Interviewer: The surface this nanobody covers is mostly helical, with a cluster of arginines in one part and a patch of alanines and valine in another. It belongs to a TetR family transcriptional regulator from Actinomycetes.

The target sequence is: MRERVIDVPEAKPVGAGPTGVEPVGAESTGTEPAKPLRADARRNRDRLLQVAREAFAVEGIAVPLDVIARRAGVGPGTLYRHFPTKEALFEAVVHDRLHQLIHLARELGGDPGGDPGAALGTFLDHLLREAAPKQDLVDALVGSGIDIQDAVLATAAVLRDEIALLLSRAQAAGAVRADLTPADLMALVSAFLHAMRPRSATPADPARLLSVLLDGMAPRP

The starting nanobody is: QVQLVESGGGLVQPGGSLRLSCAASGFGFSSLRIDFLGWFRQAPGQGLEAVAAITTASGVTVYADSVKGRFTISRDNSKNTLYLQMNSLRAEDTAVYYCAALESFLDLYDGSALYWGQGTLVTVSS

In silico complex, binder last:
């Protein structure tokens, strides 16, 4: 089997060159480079990825690409042009989730009226509640033989840096124990995310687990 | 105003090497939330292809399979410059190469970079 290509679907650059043939993307959403095609293209991409994420979570990775395209309101040719394989679409879904978390961390950490301890707590609450999948995407990826590519690791590194900033601000505000490193926090988060997987008849309570985590992070000396 | 200016393109024989540079000016990464810098290429009659990307803070790199092991992306934040070292060049590498500033990795999937350079032509000719 050929190694997966970190594949960006063919797209016409709008800022670098002259006008090209109109893409058949979310159909009729944008026009040539003299227009804000970047914003329209991103909205169409984000909608497609949201539909894909929901489909994979409920129905597994076996969901046909044609079904996903139909639910997103795009022609199948448009989806295949952006994501030529299911693996590429699944990887893009993973990137999309990571980017949503990056933006959330920045919004919470950038709130000048916010409490840094509350910002970290709110982020962790979102992470533990919203990451509980109806279908475990990580297990589906492993079961399909898909390897996590360097690209996913690159995006995860951006998120890790943002989480470290949330932690540092919370520690500077006296809301979190000073001796906790970003690596320690990431290890705790990873362990708690694993515990959130719906693998038993009596799944763990996210609110209780968050409470235990936050209590353990409370300032000491 | 933001500018990205590529240089270093030219004619080279197969198996040869070139180093592309992209000088960036007029933007601060934190205010624009630029998390990635990247190289794209467009061969004659072909669509745009992502070649390589690097994170602005951590320096984590990614490559297209077609260039992995032959190309190296790097950056020098003190000079606000992105590089692409291209070794073991092949005829298939002939393209106009563009540097780009990206808000997210997903911008590689649809070519929706925040800023683009004007491009520099690389010709690999036997």
């Amino acid at each position: 089997m050929r190694e997966r290509v970190i594949d960006v679907p063919e797209a016409k650059p709008v800022g670098a060159g002259p006008t090209g043939v109109e893409p058949v993307g979310a159909e009729s959403t944008g026009t040539e480079p003299a227009k804000p095609l970047r914003a329209d293209a991103r909205r169409n991409r984000d909608r497609l990825l949201q539909v894909a994420r929901e489909a994979f979570a409920v129905e597994g990775i076996a969901v046909p690409l044609d079904v996903i395209a139909r639910r997103a309101g795009v022609g199948p040719g448009t989806l295949y042009r952006h994501f030529p394989t299911k693996e590429a679409l699944f990887e893009a879904v993973v990137h999309d989730r990571l980017h949503q978390l990056i933006h959330l961390a920045r919004e919470l950490g950038g709130d000048p009226g916010g409490d840094p301890g509350a910002a970290l707590g709110t982020f962790l609450d979102h992470l533990l509640r919203e990451a509980a999948p109806k279908q475990d995407l990580v297990d589906a990826l492993v079961g399909s033989g898909i390897d996590i590519q360097d690209a996913v690791l690159a995006t995860a590194a951006v998120l890790r840096d943002e989480i470290a900033l949330l932690l540092s601000r919370a520690q500077a505000a006296g809301a979190v124990r000073a001796d906790l490193t970003p690596a320690d926090l990431m290890a705790l988060v990873s362990a708690f995310l694993h515990a959130m997987r719906p693998r038993s008849a009596t799944p763990a309570d996210p609110a209780r687990l968050l409470s235990v985590l936050l209590d353990g992070m409370a300032p000491r000396p | 105003q933001v500018q990205l200016v590529e240089s270093g393109g030219g004619l080279v024989q197969p198996g040869g090497s070139l180093r592309l540079s992209c000088a960036a000016s007029g933007f601060g990464f934190s205010s624009l939330r630029i998390d990635f810098l990247g190289w794209f290429r467009q061969a004659p009659g072909q669509g745009l292809e992502a070649v390589a990307a690097i994170t602005t803070a951590s320096g984590v790199t990614v490559y297209a399979d077609s260039v992995k092991g032959r190309f190296t992306i790097s950056r020098d934040n003190s000079k606000n410059t992105l590089y692409l070292q291209m070794n073991s060049l092949r005829a298939e590498d002939t393209a106009v190469y563009y540097c780009a500033a990206l808000e997210s990795f997903l911008d590689l999937y649809d070519g929706s970079a925040l800023y683009w350079g004007q491009g520099t032509l690389v010709t690999v000719s036997s």

How do they meet?

Designer: The binder's CDR3 loop lies against target Arg38, Arg42, Arg45 and the helix bearing His95. CDR1 and CDR2 cover target Ala154 and Val158, with Arg106 and Asp161 nearby. Numbering is sequential along each chain, not by an antibody scheme. Structures and outcomes alike are computed, not measured, and reflect how a prediction model rates each variant's interface.

Interviewer: Take Leu106 to Asp, Leu108 to Tyr and Tyr109 to Ile together. Binder Leu106 rests against target Arg45, Leu49, Ala92, His95 and Asp96. Leu108 has no consistent partner, and Tyr109 touches target Pro9, Phe83 and Ala92.

Designer: This mutant underperforms badly in silico, with no reliable placement on the target. Losing hydrophobic packing may be responsible, but the three effects cannot be separated.

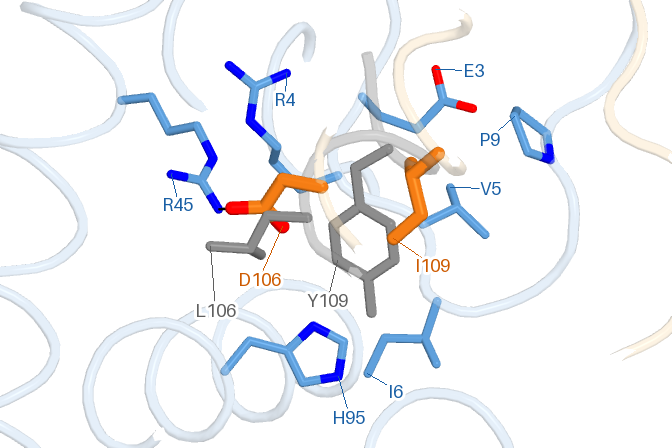
Leu106 to Asp and Tyr109 to Ile near target Pro9, Arg45 and His95, with old side chains gray, new ones orange and target residues blue. Each close-up shows one of several predicted models, with close polar atoms joined by dashes; the discussion ignores those that don't recur across predictions.

Interviewer: What about Asp35 to Asn in CDR1? The aspartate forms a salt bridge with target Arg106 and touches Val158.

Designer: It is predicted to be very harmful, and the binder's position becomes uncertain. Asparagine keeps the size but swaps a charged oxygen for a hydrogen-bond donor, which may sit poorly against the arginine.

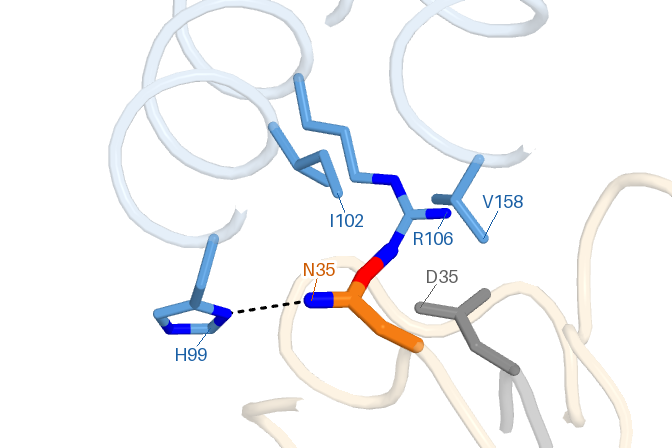
Asp35 to Asn beside target Arg106 and Val158.

Interviewer: And Val60 to Ile, where CDR2 touches target Ala154?

Designer: That is predicted to be harmless but no gain, so the baseline keeps valine. Isoleucine touches the same alanine in a shifted pose, suggesting that the extra carbon fits but adds little.

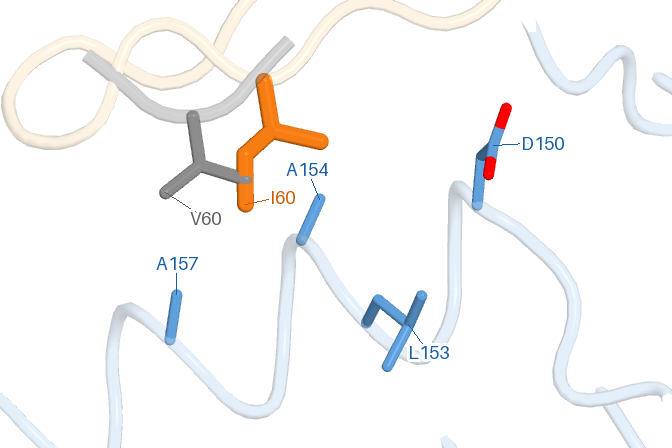
Val60 to Ile near target Ala154 and Ala157.

Interviewer: In CDR3, Asp107 makes salt bridges with target Arg42 and Arg45. What does Asp107 to Tyr do?

Designer: The modelled interface deteriorates sharply, leaving no trustworthy arrangement. A bulky neutral ring probably cannot replace a carboxylate shared by two arginines.

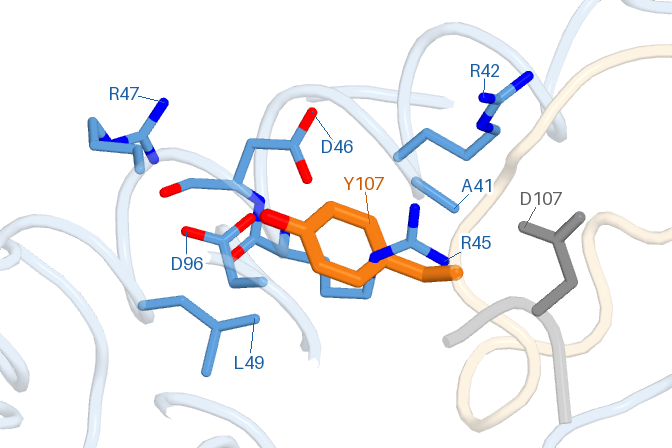
Asp107 to Tyr, overlaid on the earlier pose, with target Arg42 and Arg45.

Interviewer: Consider Leu106 to Gln alone, at the leucine lying among target Arg45, Leu49, Ala92, His95 and Asp96.

Designer: It underperforms by a wide margin in silico, and the model cannot place it confidently. The site seems to prefer a branched hydrocarbon to a polar amide, despite the charged residues around it.

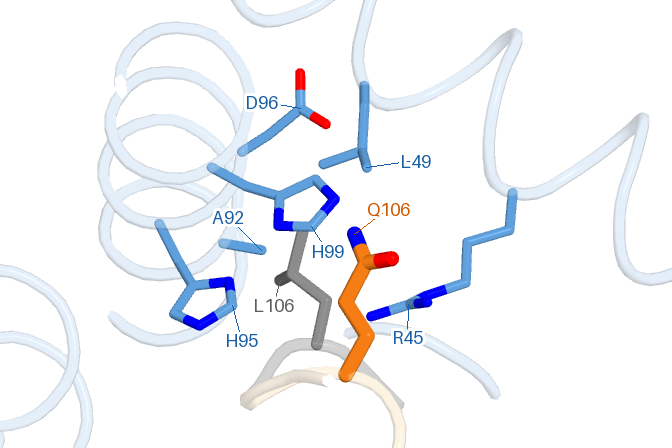
Leu106 to Gln among target Arg45, Leu49, Ala92 and His95.

Interviewer: How does Phe36 to Ile fare? That CDR1 ring covers target Ala154 and Val158.

Designer: It is predicted to be strongly harmful, with no dependable pose. Isoleucine is hydrophobic too, but may lack the reach and broad face to cover those small side chains.

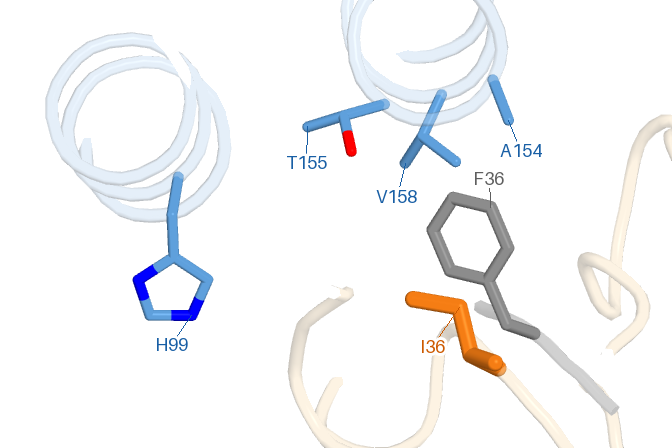
Phe36 to Ile facing target Ala154, Thr155 and Val158.

Interviewer: What of Asp35 to Ser, again at the salt bridge to target Arg106?

Designer: This mutant outperforms the start in silico and becomes the baseline. Serine hydrogen-bonds to target Arg106 and still touches Val158. The binder shifts, bringing its Ala57 and the backbone of Ser58 to target Asp161, while losing contacts with target Leu49 and Ala151. Charge is evidently dispensable here; perhaps a small hydroxyl fits where asparagine's amide does not.

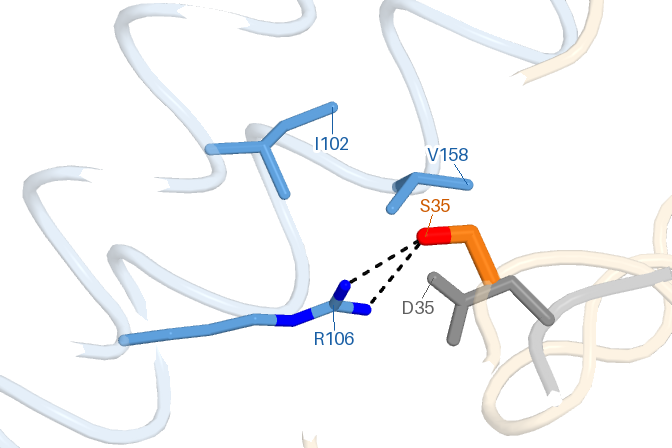
Asp35 to Ser with target Ile102, Arg106 and Val158.

Interviewer: Now combine Leu32 to Arg, Ser35 to Asp and Ala57 to Arg. The binder's Leu32 backbone and Ser35 both hydrogen-bond to target Arg106, and Ala57 touches target Asp161.

Designer: The modelled interface improves, and all three substitutions enter the baseline. Arg32 keeps the backbone bond and pairs with target Glu162, although it lies near the positive Arg106. Asp35 regains its salt bridge, while Arg57 only grazes target Asp161, Glu162 and Leu165. Positive charge near those acids may help, but no single substitution can take the credit.

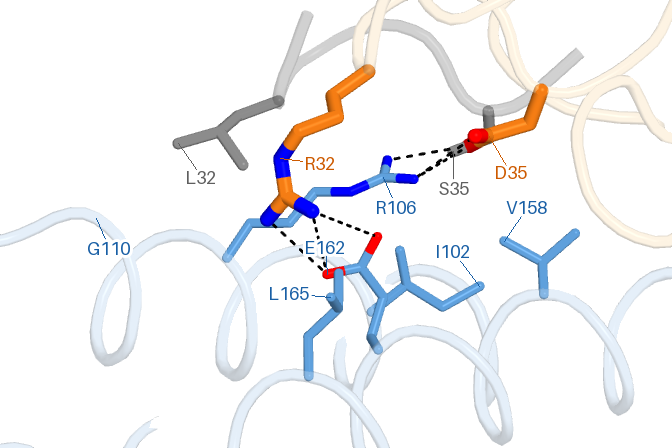
Leu32 to Arg and Ser35 to Asp near target Arg106, Val158 and Glu162.

Interviewer: And Leu106 to Arg? The leucine sits between target Arg45 and the His95 helix, with a backbone hydrogen bond to Arg45.

Designer: The mutant falls far short of the baseline, underperforming in silico. The packing disappears, and the new arginine lies close to target Arg45. Binder Glu103 and Asp107 also lose salt bridges, so repulsion probably unsettles the loop.

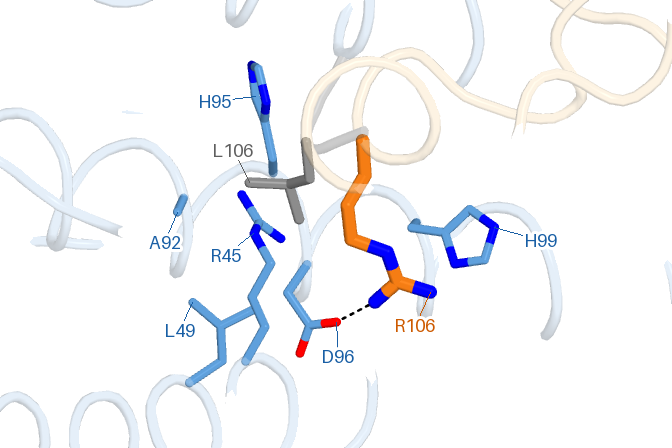
Leu106 to Arg with target Arg45, His95 and Asp96.

Interviewer: CDR2's Thr55 leans on target Ala154 and Val158. What happens with Thr55 to Lys?

Designer: It is predicted to be severely harmful, and no convincing complex emerges. A long, charged side chain probably has too little room on this nonpolar patch.

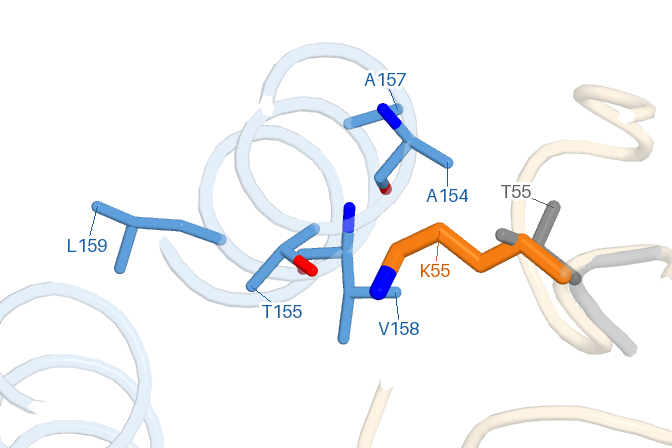
Thr55 to Lys, overlaid on the earlier pose, with target Ala154 and Val158.

Interviewer: How about Asp110 to Leu? This CDR3 aspartate touches target Ala41 and pairs with Arg45.

Designer: The modelled interface deteriorates greatly, and the pose is left in doubt. Leucine has a similar branched shape, so the missing charge pair is the likely cause.

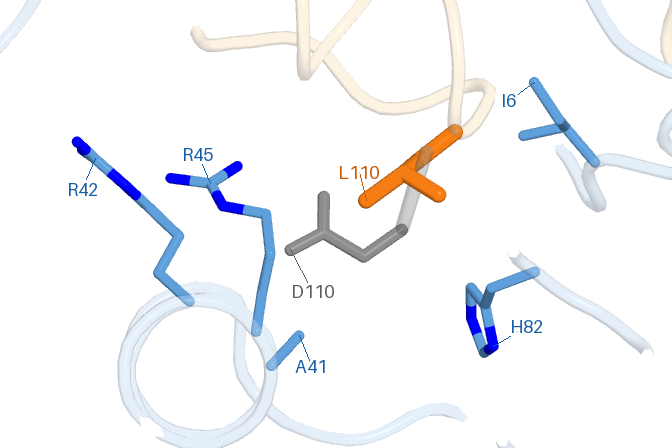
Asp110 to Leu, overlaid on the earlier pose, near target Ala41, Arg45 and His82.

Interviewer: Take Phe105 to Leu, Leu106 to Ser and Ser112 to Asp. Phe105 touches target His95 and Ala151, Leu106 fills its site by target Arg45, and Ser112 meets target Arg38 and Arg42.

Designer: Together they underperform heavily in silico. Leu105 keeps only target Ala151, and Ser106 just brushes target His95. Asp112 gains a salt bridge to target Arg42, which apparently cannot offset the lost packing, though the individual effects are unresolved.

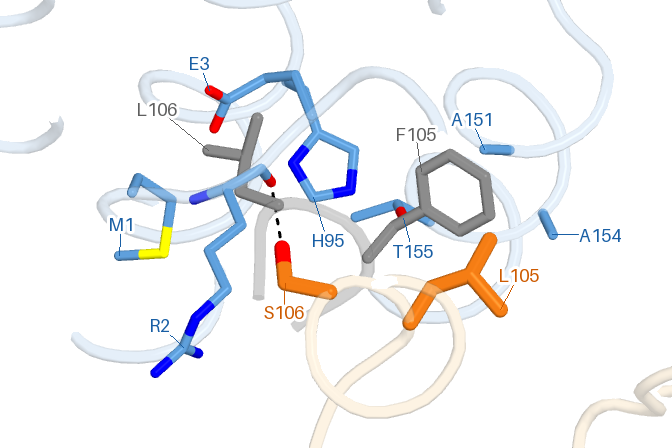
Phe105 to Leu and Leu106 to Ser near target His95 and Ala151.

Interviewer: What about Ser58 to Pro, Asp107 to Tyr and Leu108 to Met? Ser58 hydrogen-bonds to target Asp161, Asp107 now pairs with all three clustered arginines, and Leu108 touches target Ile6.

Designer: The combination is predicted to be harmful. Pro58 rests on target Ala157, while Tyr107 and Met108 find no lasting partners. Binder Arg57 gains a salt bridge to target Asp161. Losing Asp107 is a plausible cause, but the contacts do not establish why the setback is milder than with that substitution alone in the starting design.

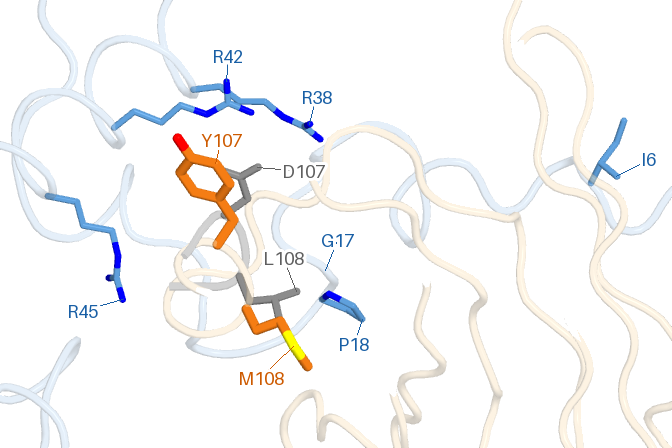
Asp107 to Tyr and Leu108 to Met with target Ile6, Arg38, Arg42 and Arg45.

Interviewer: In CDR3, Ser104 touches target His99. What does Ser104 to Tyr do?

Designer: It is predicted to be helpful, and the baseline takes it on. Tyrosine lies against target Arg45, His95 and His99 and hydrogen-bonds to the backbone of His95 and Asp96, probably filling space that serine cannot reach. As the pose shifts, the binder gains contacts with target Met1 and Pro18, while its Leu106 loses target Leu49 and Asp96.

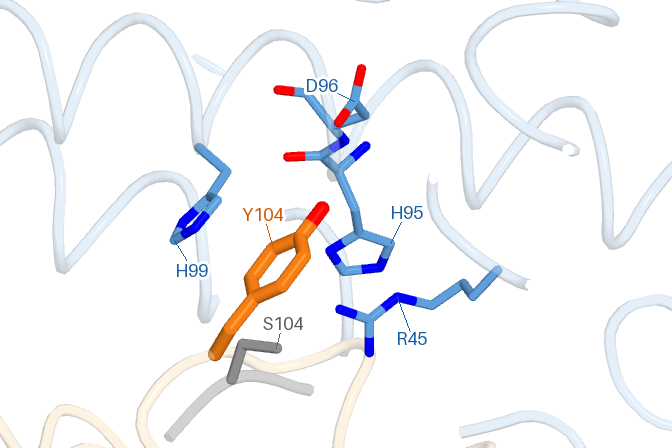
Ser104 to Tyr among target Arg45, His95, Asp96 and His99.

Interviewer: And Ala113 to Glu? Its backbone hydrogen-bonds to target Arg38.

Designer: The modelled interface deteriorates steeply. That bond is gone, the glutamate only skims target Arg42, and framework contacts with target Met1 and Ile6 are lost. The longer side chain may prevent the backbone's close approach, even though its charge suits the arginines.

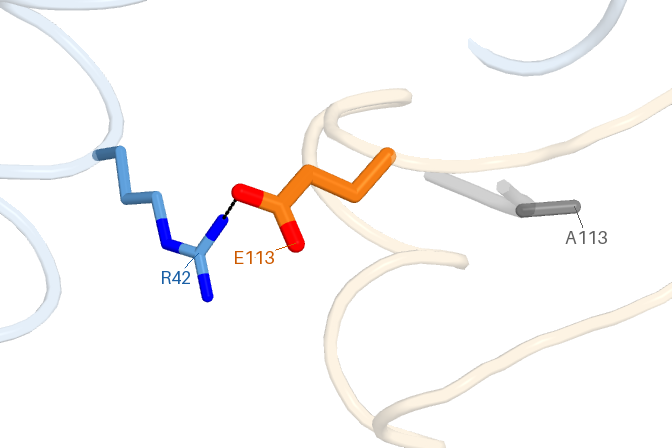
Ala113 to Glu near target Arg42, with the old binder overlaid on the new pose.

Interviewer: What happens with Asp35 to Met, at the aspartate contacting target Arg106 and Val158?

Designer: In silico it underperforms greatly, without a credible pose. Methionine is longer than aspartate or serine and is probably a poor partner for the arginine that both can engage.

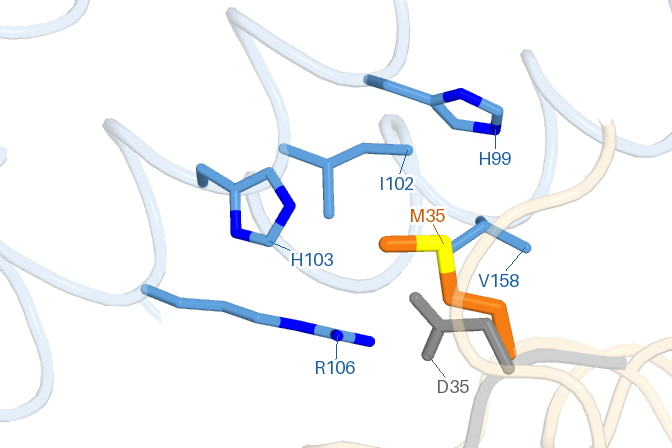
Asp35 to Met beside target Ile102, Arg106 and Val158.

Interviewer: And Tyr109 to Pro? In this baseline the tyrosine lies against target Met1 and Arg4 and hydrogen-bonds to the backbone of Arg2.

Designer: That is predicted to be highly harmful. The binder adopts a different pose, with proline making only glancing contact with target Glu22 and Val24. Losing the ring and constraining the CDR3 backbone could both contribute.

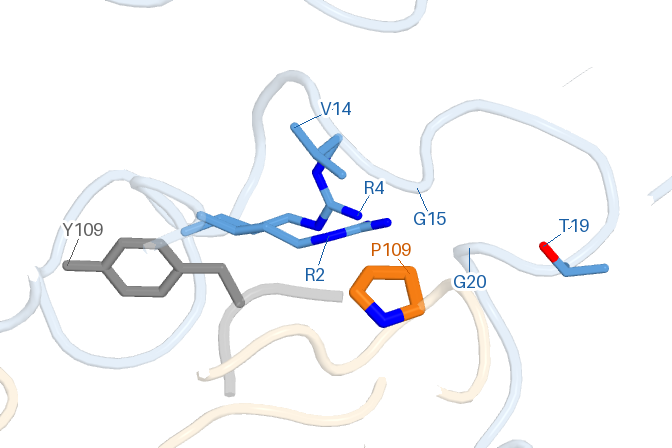
Tyr109 to Pro with target Arg2 and Arg4, the old binder overlaid on the new pose.

Interviewer: Which design comes out best overall?

Designer: The one carrying Leu32 to Arg, Ala57 to Arg and Ser104 to Tyr, with aspartate at position 35 as in the start. It far outperforms the start in silico, and its interface is confidently predicted.

Its sequence is: QVQLVESGGGLVQPGGSLRLSCAASGFGFSSRRIDFLGWFRQAPGQGLEAVAAITTRSGVTVYADSVKGRFTISRDNSKNTLYLQMNSLRAEDTAVYYCAALEYFLDLYDGSALYWGQGTLVTVSS

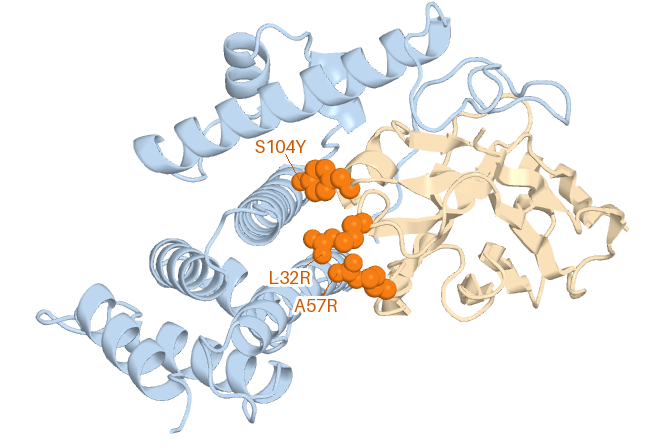
The whole final complex, with the target pale blue, the binder pale orange and side chains that differ from the start as orange spheres.

Interviewer: So what does this target want from a binder?

Designer: The predictions favor a CDR3 with acids at 103, 107 and 110 facing target Arg42 and Arg45, and with Tyr104, Phe105 and Leu106 packed around target His95. They favor keeping Ala113 beside target Arg38, and Tyr109, although its partners vary between models and are less certain.

On the Ala154 and Val158 patch of the target, they favor the binder's broad Phe36 and compact Thr55, with valine or isoleucine at 60. Binder position 35 suits aspartate or serine facing target Arg106, but not asparagine or methionine. Arginines at 32 and 57 complement target Glu162, though they are supported only as part of a combination.

They argue against polar or charged replacements for binder Leu106, trading Asp107 or Asp110 for hydrophobic bulk, shrinking Phe36, and placing lysine at 55, proline at 109 or glutamate at 113.